How can an antibody grip a surface where exposed charges sit beside a small nonpolar patch? The target, a bacterial HMA domain-containing protein, poses this problem with a helix rich in lysine and glutamate lying next to a strand. Charged groups that give up water need polar partners in return, while hydrocarbon needs a close fit. All structures and outcomes here are computational predictions, and none is a laboratory measurement.

Target sequence: METINLTVSGMTCGTCVNHVEKAINSIAGVQRVEVDLASGAVKVEGNVSQHMKEIIEALEKDGYPAKISSDVSPQAKAKSGSCKSGTSCCCN

Starting antibody Fv: VH: EVQLVQSGAEVKKPGSSVKVSCKASGYTFNDGTISWVRQAPGQGLEWMGEIILLYGITYYAQKFQGRVTITADESTSTAYMELSSLRSEDTAVYYCARSLEPFSIYLAYWGQGTLVTVSS VL: NFMLTQPHSVSESPGKTVTISCTRSSGSISRSYVQWYQQRPGSAPTTVIYRDSKRPSGVPDRFSGSIDSSSNSASLTISGLKTEDEADYYCQSYDFSLNAFVFGGGTKLTVL

Predicted structure:
Amino acid sequence: METINLTVSGMTCGTCVNHVEKAINSIAGVQRVEVDLASGAVKVEGNVSQHMKEIIEALEKDGYPAKISSDVSPQAKAKSGSCKSGTSCCCN
Amino acid sequence: EVQLVQSGAEVKKPGSSVKVSCKASGYTFNDGTISWVRQAPGQGLEWMGEIILLYGITYYAQKFQGRVTITADESTSTAYMELSSLRSEDTAVYYCARSLEPFSIYLAYWGQGTLVTVSS
Amino acid sequence: NFMLTQPHSVSESPGKTVTISCTRSSGSISRSYVQWYQQRPGSAPTTVIYRDSKRPSGVPDRFSGSIDSSSNSASLTISGLKTEDEADYYCQSYDFSLNAFVFGGGTKLTVL
């Protein structure tokens, strides 16, 4: 059981959160996904070390750029984003 | 600008090892990956493996598993590829190439190549 | 695991348009982004397309990339061909089950 923390951009509402959760949960080895919409923080638990590229690239292809959260300087405030044109996530 | 500069050409005997270096500059060293790709004379590109620099995670092509070791030294901004138990079929130009994101699946910049010749 | 198949060679006249295909043998071409690399004789490869259709800075807009799900292939299209475009072209994708880069066999473009 491993824990990976991601910073995910482009989430603006609960529909975006659902899309992100669904994309990550469909990947082998993922057992739990926790999403914080306000900060863009996403916590992924499971046997995930061999699937890191798959997780990040699945999110990227859905319009949610992601990177591994590095050790934190003071918590950055979540920024407002807009949905990409042509994606299914359009909360504004 | 982003550059990858590789060590010079080498001539090796069968059964020996070679270690090729790849010095990166012009970008934060740990922000990305370095892959090694070889090309035998008249042939296509063949991926050998990579290192994800920030975490030291390595992936190797199955063909090279057990013979190739990829390492990096952040203090010198240099990656290395060592290939052991050399045979004549390993004669090739060896390229390093890098991405600028830790888990990227594309290569953005390429080194100049290092010719390794394996001959008796 | 999968293979990427490219035509061995293509040729076309200066000023014309050429398309180089890259067909995936199993699984969807859309499963992973496709990249294209150009290699002129005696030189290292350079990246001309990444993430299916994006161009790195400095690559002319006459280079374009596309995906065709119905034929399970990617394409590199070069319009307004110049003699300097004469090179070998490689497509590349990623196999997530093996954590490995997969290259096509390459296509030699001759500009006649």

HC and LC denote the binder's heavy and light chains, each numbered sequentially. At the start, HC Glu50 forms a salt bridge with target Lys53, while LC Arg31, Arg51 and Asp52 pair with target Glu54, Glu60 and Lys61, respectively. HC Phe103, in CDR-H3, lies against target Met52, Lys53 and Ile56 on the helix and Ile68 on the strand. This design is the first running best.

## Candidate 1: HC S99T and F103Y

HC S99T with F103Y likely makes a tighter binder than the starting design. HC Tyr103 keeps the neighbours of the phenylalanine while adding a hydroxyl, and HC position 99 has no stable target contact before or after. Elsewhere, LC Tyr33 gains a backbone hydrogen bond to target Glu57, and LC Tyr94 a hydrogen bond to target Lys53. HC Tyr55 leaves target Ile68, and HC Ser104 loses its backbone bond to target Lys53. The loops may settle differently, but neither substitution can be credited alone. Both are carried forward.

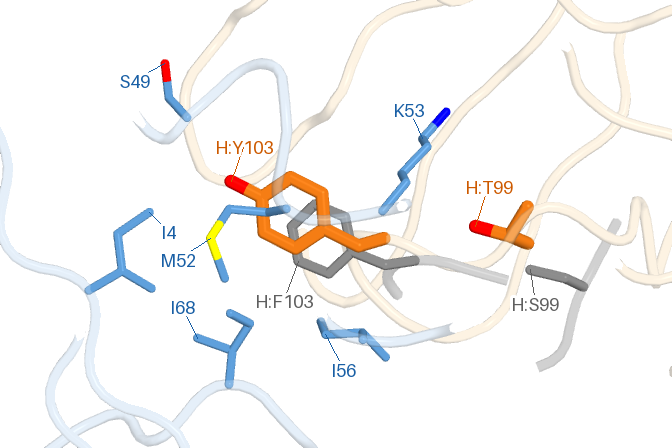
HC F103Y and S99T, with old side chains gray, new ones orange, and target residues including Met52, Lys53, Ile56 and Ile68 blue. Each close-up shows one of several predicted models, with close polar atoms joined by dashes; only those that persist from model to model count as bonds in the text.

## Candidate 2: HC Y59L and Y103L

Introduce HC Y59L and Y103L, and the result is a predicted decline in binding. HC position 59, in CDR-H2, gives up a glancing contact with target Gln50. HC Leu103 reaches the same residues as tyrosine, though perhaps it fills the space less well than a ring. The hydrogen bond from LC Tyr94 to target Lys53 disappears, and new contacts with target Met52 and the Gln50 backbone apparently do not compensate. Candidate 1 remains the running best.

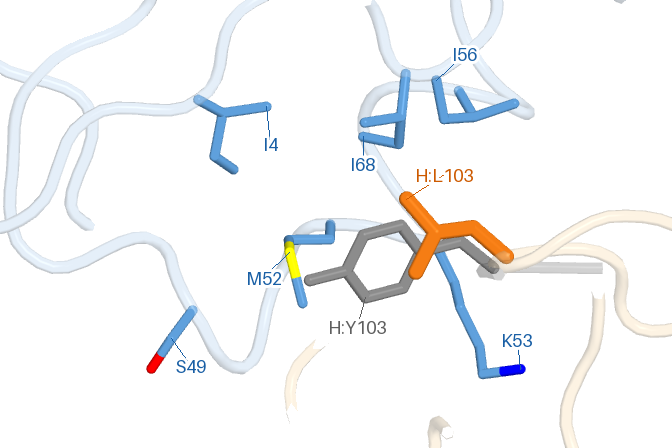
HC Y103L with target Met52, Lys53, Ile56 and Ile68.

## Candidate 3: LC S30Y and F96R

The pair LC S30Y and F96R is predicted to be strongly affinity-reducing. In the running best, LC Ser30 makes a backbone hydrogen bond to target Lys61, and LC Phe96 of CDR-L3 covers target Lys53, Glu54 and Glu57. The variant cannot be placed reliably, so its contacts are unknown. Losing a ring that rests on the carbon stems of these charged residues is one plausible cause, and added bulk at LC position 30 is another. Neither substitution is kept.

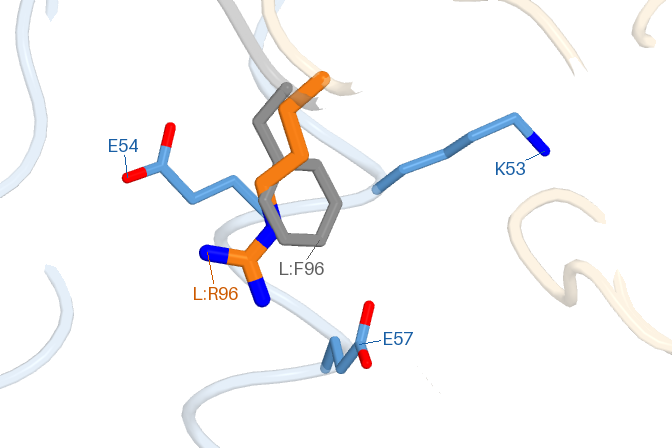
LC F96R with target Lys53, Glu54 and Glu57.

## Candidate 4: LC Y33S

Following LC Y33S, the complex is predicted to be more stable. The CDR-L1 tyrosine lies across target Glu57, Glu60 and Lys61. Serine surrenders that coverage but keeps the backbone hydrogen bond to Glu57 and adds a bond through its side chain. HC Glu101 also comes to rest against target Lys67. A short hydroxyl donor seems to suit this charged stretch of helix better than a bulky ring. This becomes the running best.

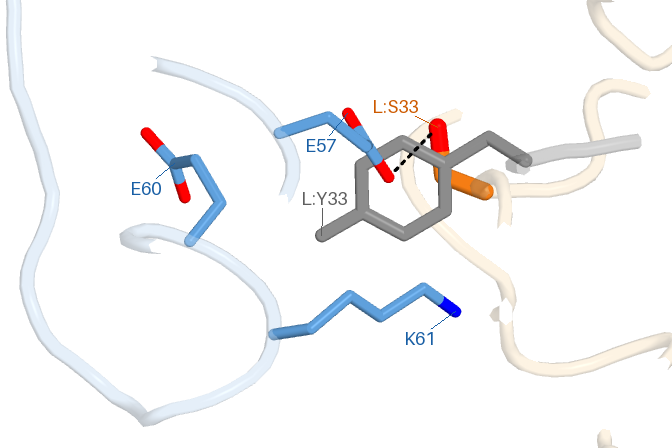
LC Y33S with target Glu57, Glu60 and Lys61.

## Candidate 5: LC R51N and D52W

In the mutant carrying LC R51N and D52W, predicted binding is greatly diminished. These CDR-L2 positions lose their salt bridges to target Glu60 and Lys61, and the binder shifts. LC Asn51 now hydrogen-bonds to target Thr15 and the Ser88 backbone, while LC Trp52 meets target Gly14. The links from LC Ser30 to target Lys61 and LC Arg31 to target Glu54 also break. The original charges probably help align the light chain on the helix, and they are retained.

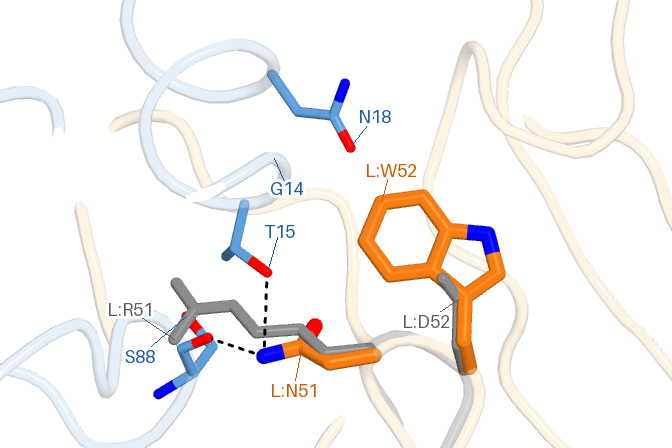
LC R51N and D52W near target Gly14, Thr15, Asn18 and Ser88, with the old binder laid onto the new pose.

## Candidate 6: HC Y103W and LC F101R

HC Y103W with LC F101R likely makes a far looser binder than the running best. HC Trp103 holds target Met52, Lys53 and Ile68 but loses Ile56. In CDR-L3, LC Phe101 only grazes target Lys53, whereas arginine brings a like charge close to it. That lysine gains contacts with HC Thr33, Ile52 and Ser104 but loses its hydrogen bond with LC Tyr94. Repulsion is a reasonable explanation, although this pair cannot separate the two substitutions. Both are dropped.

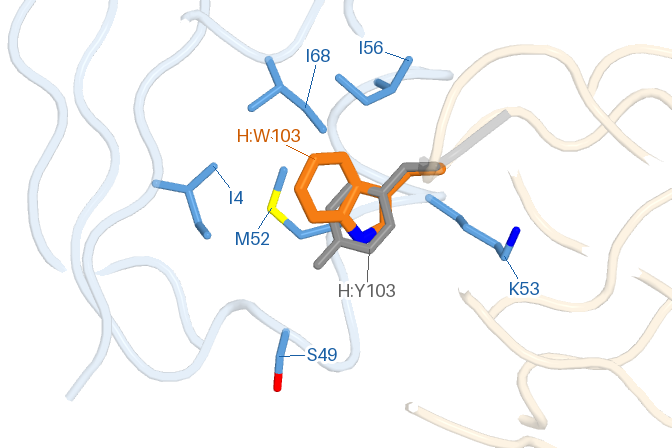
HC Y103W with target Met52, Lys53, Ile56 and Ile68.

## Candidate 7: LC S32D

Introducing LC S32D brings a steep decline in computed binding. The CDR-L1 serine sits just within reach of target Glu57 and Lys61. With aspartate, the binder adopts a different pose, in which LC Asp32 hydrogen-bonds to target Ser9. A carboxylate may be unwelcome so near target Glu57, suggesting that even a marginal contact can restrict the choice of charge. Serine stays.

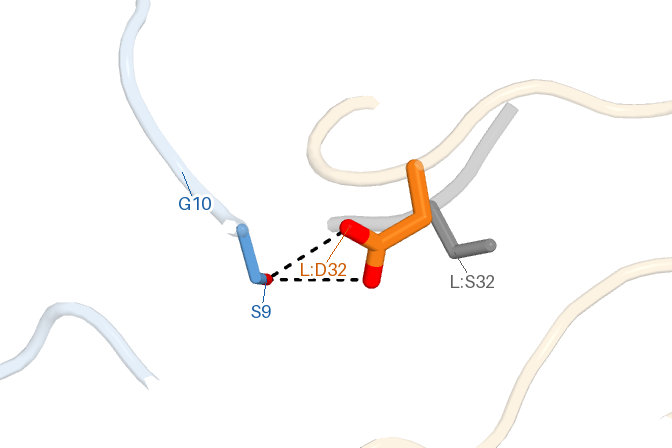
LC S32D near target Ser9 and Gly10, with the old binder superimposed on the new pose.

## Candidate 8: LC S32D and F101P

Together, LC S32D and F101P are computed to be strongly affinity-reducing. The original residues only brush the target helix, and the variant has no dependable placement from which to read contacts. Since the aspartate alone gives a large predicted loss, the effect of proline cannot be judged. Candidate 4 remains the running best.

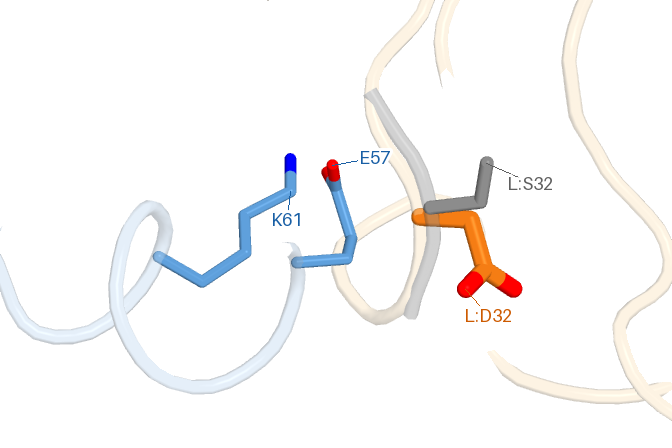
LC S32D beside target Glu57 and Lys61, with the variant laid onto the earlier design's pose.

## Candidate 9: HC D31G and T33D

After HC D31G and T33D, the modelled complex is more stable. Neither CDR-H1 position touches the target consistently, before or after. Elsewhere, HC Leu54 gains contact with target Ile68, and HC Tyr103 loses contact with target Ile56. These changes do not clearly explain the gain, which may arise indirectly from loop flexibility or the relocated negative charge. Both substitutions enter the running best.

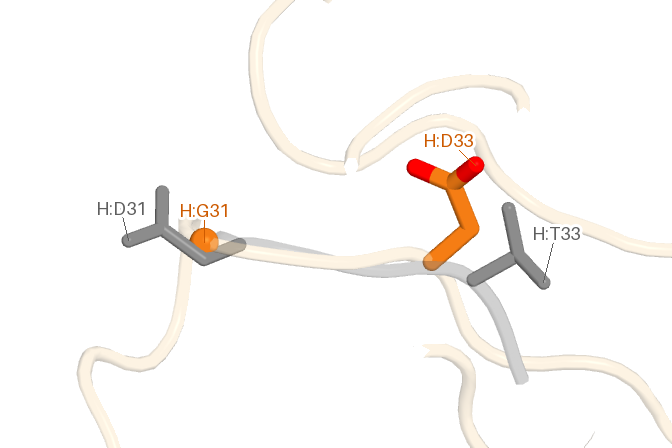
HC D31G and T33D, with no target residue close enough to be drawn.

## Candidate 10: HC Y103W

In the HC Y103W mutant, predicted binding is essentially preserved. The larger ring keeps target Met52, Lys53 and Ile68 and extends to Ile4 and Ser49. HC Tyr55 also reaches target Ile4, while HC Leu54 leaves Ile68. Wider contact thus need not raise predicted affinity. The result points to LC F101R as the likely liability in candidate 6, although the backgrounds differ in CDR-H1. Tyrosine is retained.

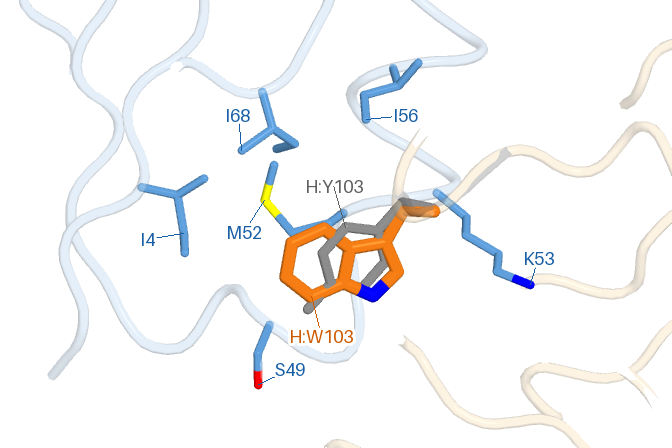
HC Y103W with target Ile4, Ser49, Met52, Lys53 and Ile68.

## Candidate 11: HC I57N and P102K

HC I57N with P102K likely makes the binder looser. HC position 57, in CDR-H2, stays at the fringe near target Ser49. HC Pro102 rests on target Ile68, whereas lysine stretches along target Pro65, Ala66 and Lys67 and hydrogen-bonds to Ser9. Neighbouring HC Tyr103 loses its hold on target Met52, Lys53 and Ile68. That loss probably outweighs the gains, which include a salt bridge from HC Asp33 to target Lys53. The pair is set aside.

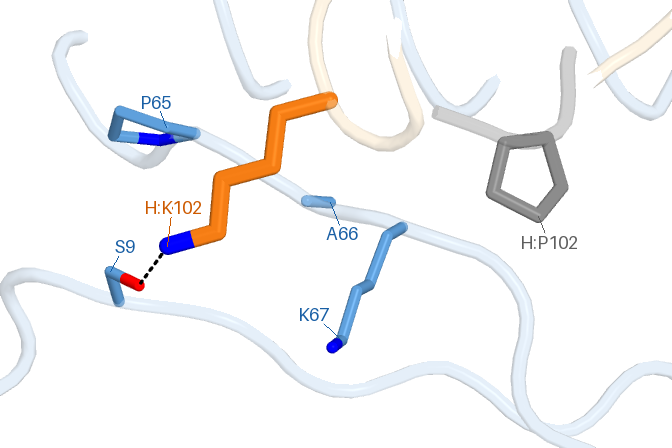
HC P102K near target Ser9, Pro65, Ala66 and Lys67, with the old binder laid onto the new pose.

## Candidate 12: HC I57F and LC S30N

Introduce HC I57F and LC S30N, and no clear shift in binding is expected. HC Phe57 makes fuller contact with target Ser49, while a salt bridge between HC Glu101 and target Lys67 is lost. LC Asn30 keeps the backbone hydrogen bond to target Lys61, a type of bond that can survive a change of side chain. The running best is unchanged.

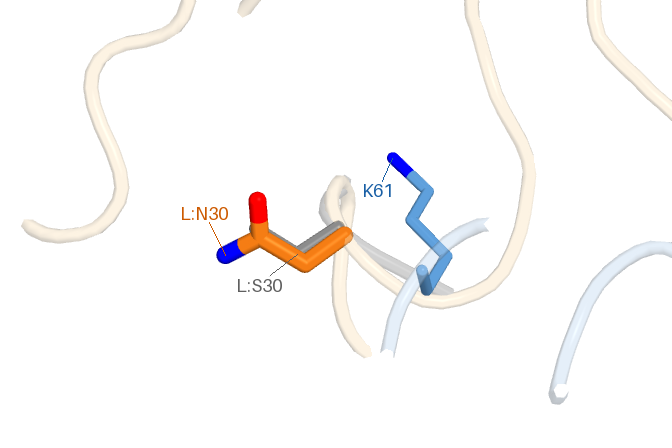
LC S30N with target Lys61.

## Candidate 13: HC L54I and I105T

HC L54I with I105T is predicted to be roughly affinity-neutral. HC Ile54 only skims target Ile68, where leucine sits more snugly. HC Thr105 stays against target Lys53 and exchanges packing against Glu57 for a hydrogen bond. The polar gain may offset the lost packing, or each change may matter little. Neither is adopted.

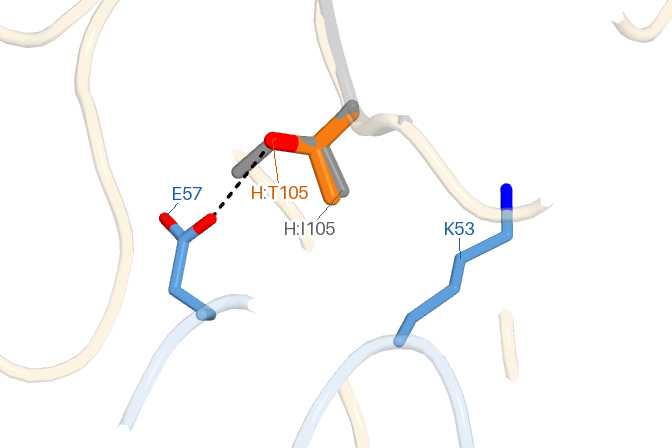
HC I105T with target Lys53 and Glu57.

## Candidate 14: HC I57Q

Following HC I57Q, the complex is expected to be about equally stable. Glutamine, like isoleucine, scarcely reaches target Ser49. This edge position probably buries too little surface for its polarity to matter much. Isoleucine stays.

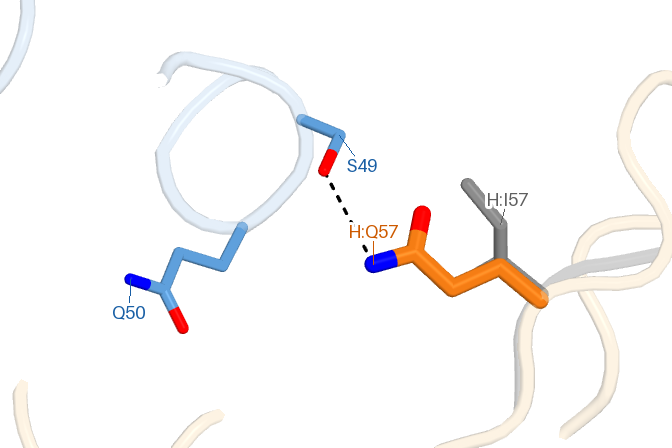
HC I57Q with target Ser49 and Gln50.

## Candidate 15: HC P102L

In the HC P102L mutant, computed binding is about the same. Leucine takes over the contact with target Ile68, although HC Leu54 loses its own. The proline ring therefore seems dispensable when another nonpolar side chain replaces it. The substitution is not carried forward.

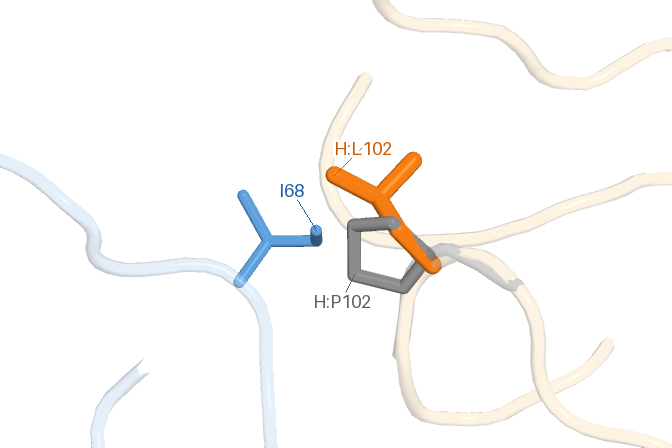
HC P102L with target Ile68.

## What the target asks of a binder

Candidate 9 is the best design overall, carrying HC D31G, T33D, S99T and F103Y together with LC Y33S. Its interface is modelled with confidence, and it is predicted to bind far better than the starting design.

Final sequence: VH: EVQLVQSGAEVKKPGSSVKVSCKASGYTFNGGDISWVRQAPGQGLEWMGEIILLYGITYYAQKFQGRVTITADESTSTAYMELSSLRSEDTAVYYCARTLEPYSIYLAYWGQGTLVTVSS VL: NFMLTQPHSVSESPGKTVTISCTRSSGSISRSSVQWYQQRPGSAPTTVIYRDSKRPSGVPDRFSGSIDSSSNSASLTISGLKTEDEADYYCQSYDFSLNAFVFGGGTKLTVL

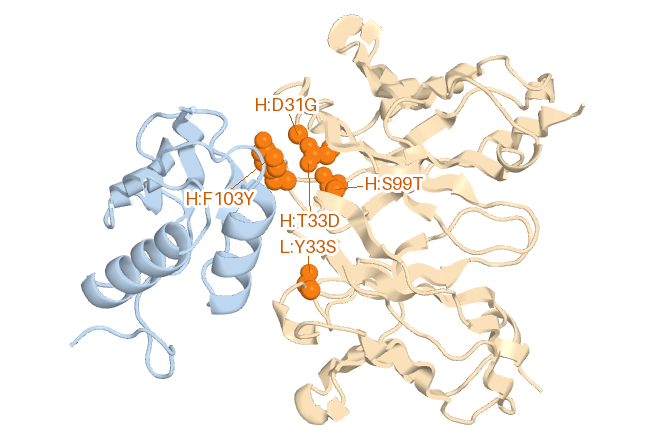
The whole final complex, with the target pale blue, the binder pale orange, and side chains that differ from the start as orange spheres.

The predictions favour a binder that answers the target's charges with opposite ones: HC Glu50 for Lys53, HC Glu101 for Lys67, LC Arg31 for Glu54, LC Arg51 for Glu60 and LC Asp52 for Lys61. They also favour an aromatic ring at HC position 103, tyrosine or tryptophan, over target Met52, Lys53 and Ile68, with a nonpolar neighbour at HC position 102. Along the helix, the preferred design keeps the rings of LC Tyr94 and Phe96 against target Lys53 and offers target Glu57 a small hydrogen-bond donor at LC position 33.

HC positions 54, 57 and 105 appear to allow some variation. The predictions argue against an acid at LC position 32 and against removing the CDR-L2 charge pair. With less certainty, because these substitutions come paired with others, they also disfavour a positive side chain at LC positions 96 and 101, both near target Lys53, or at HC position 102.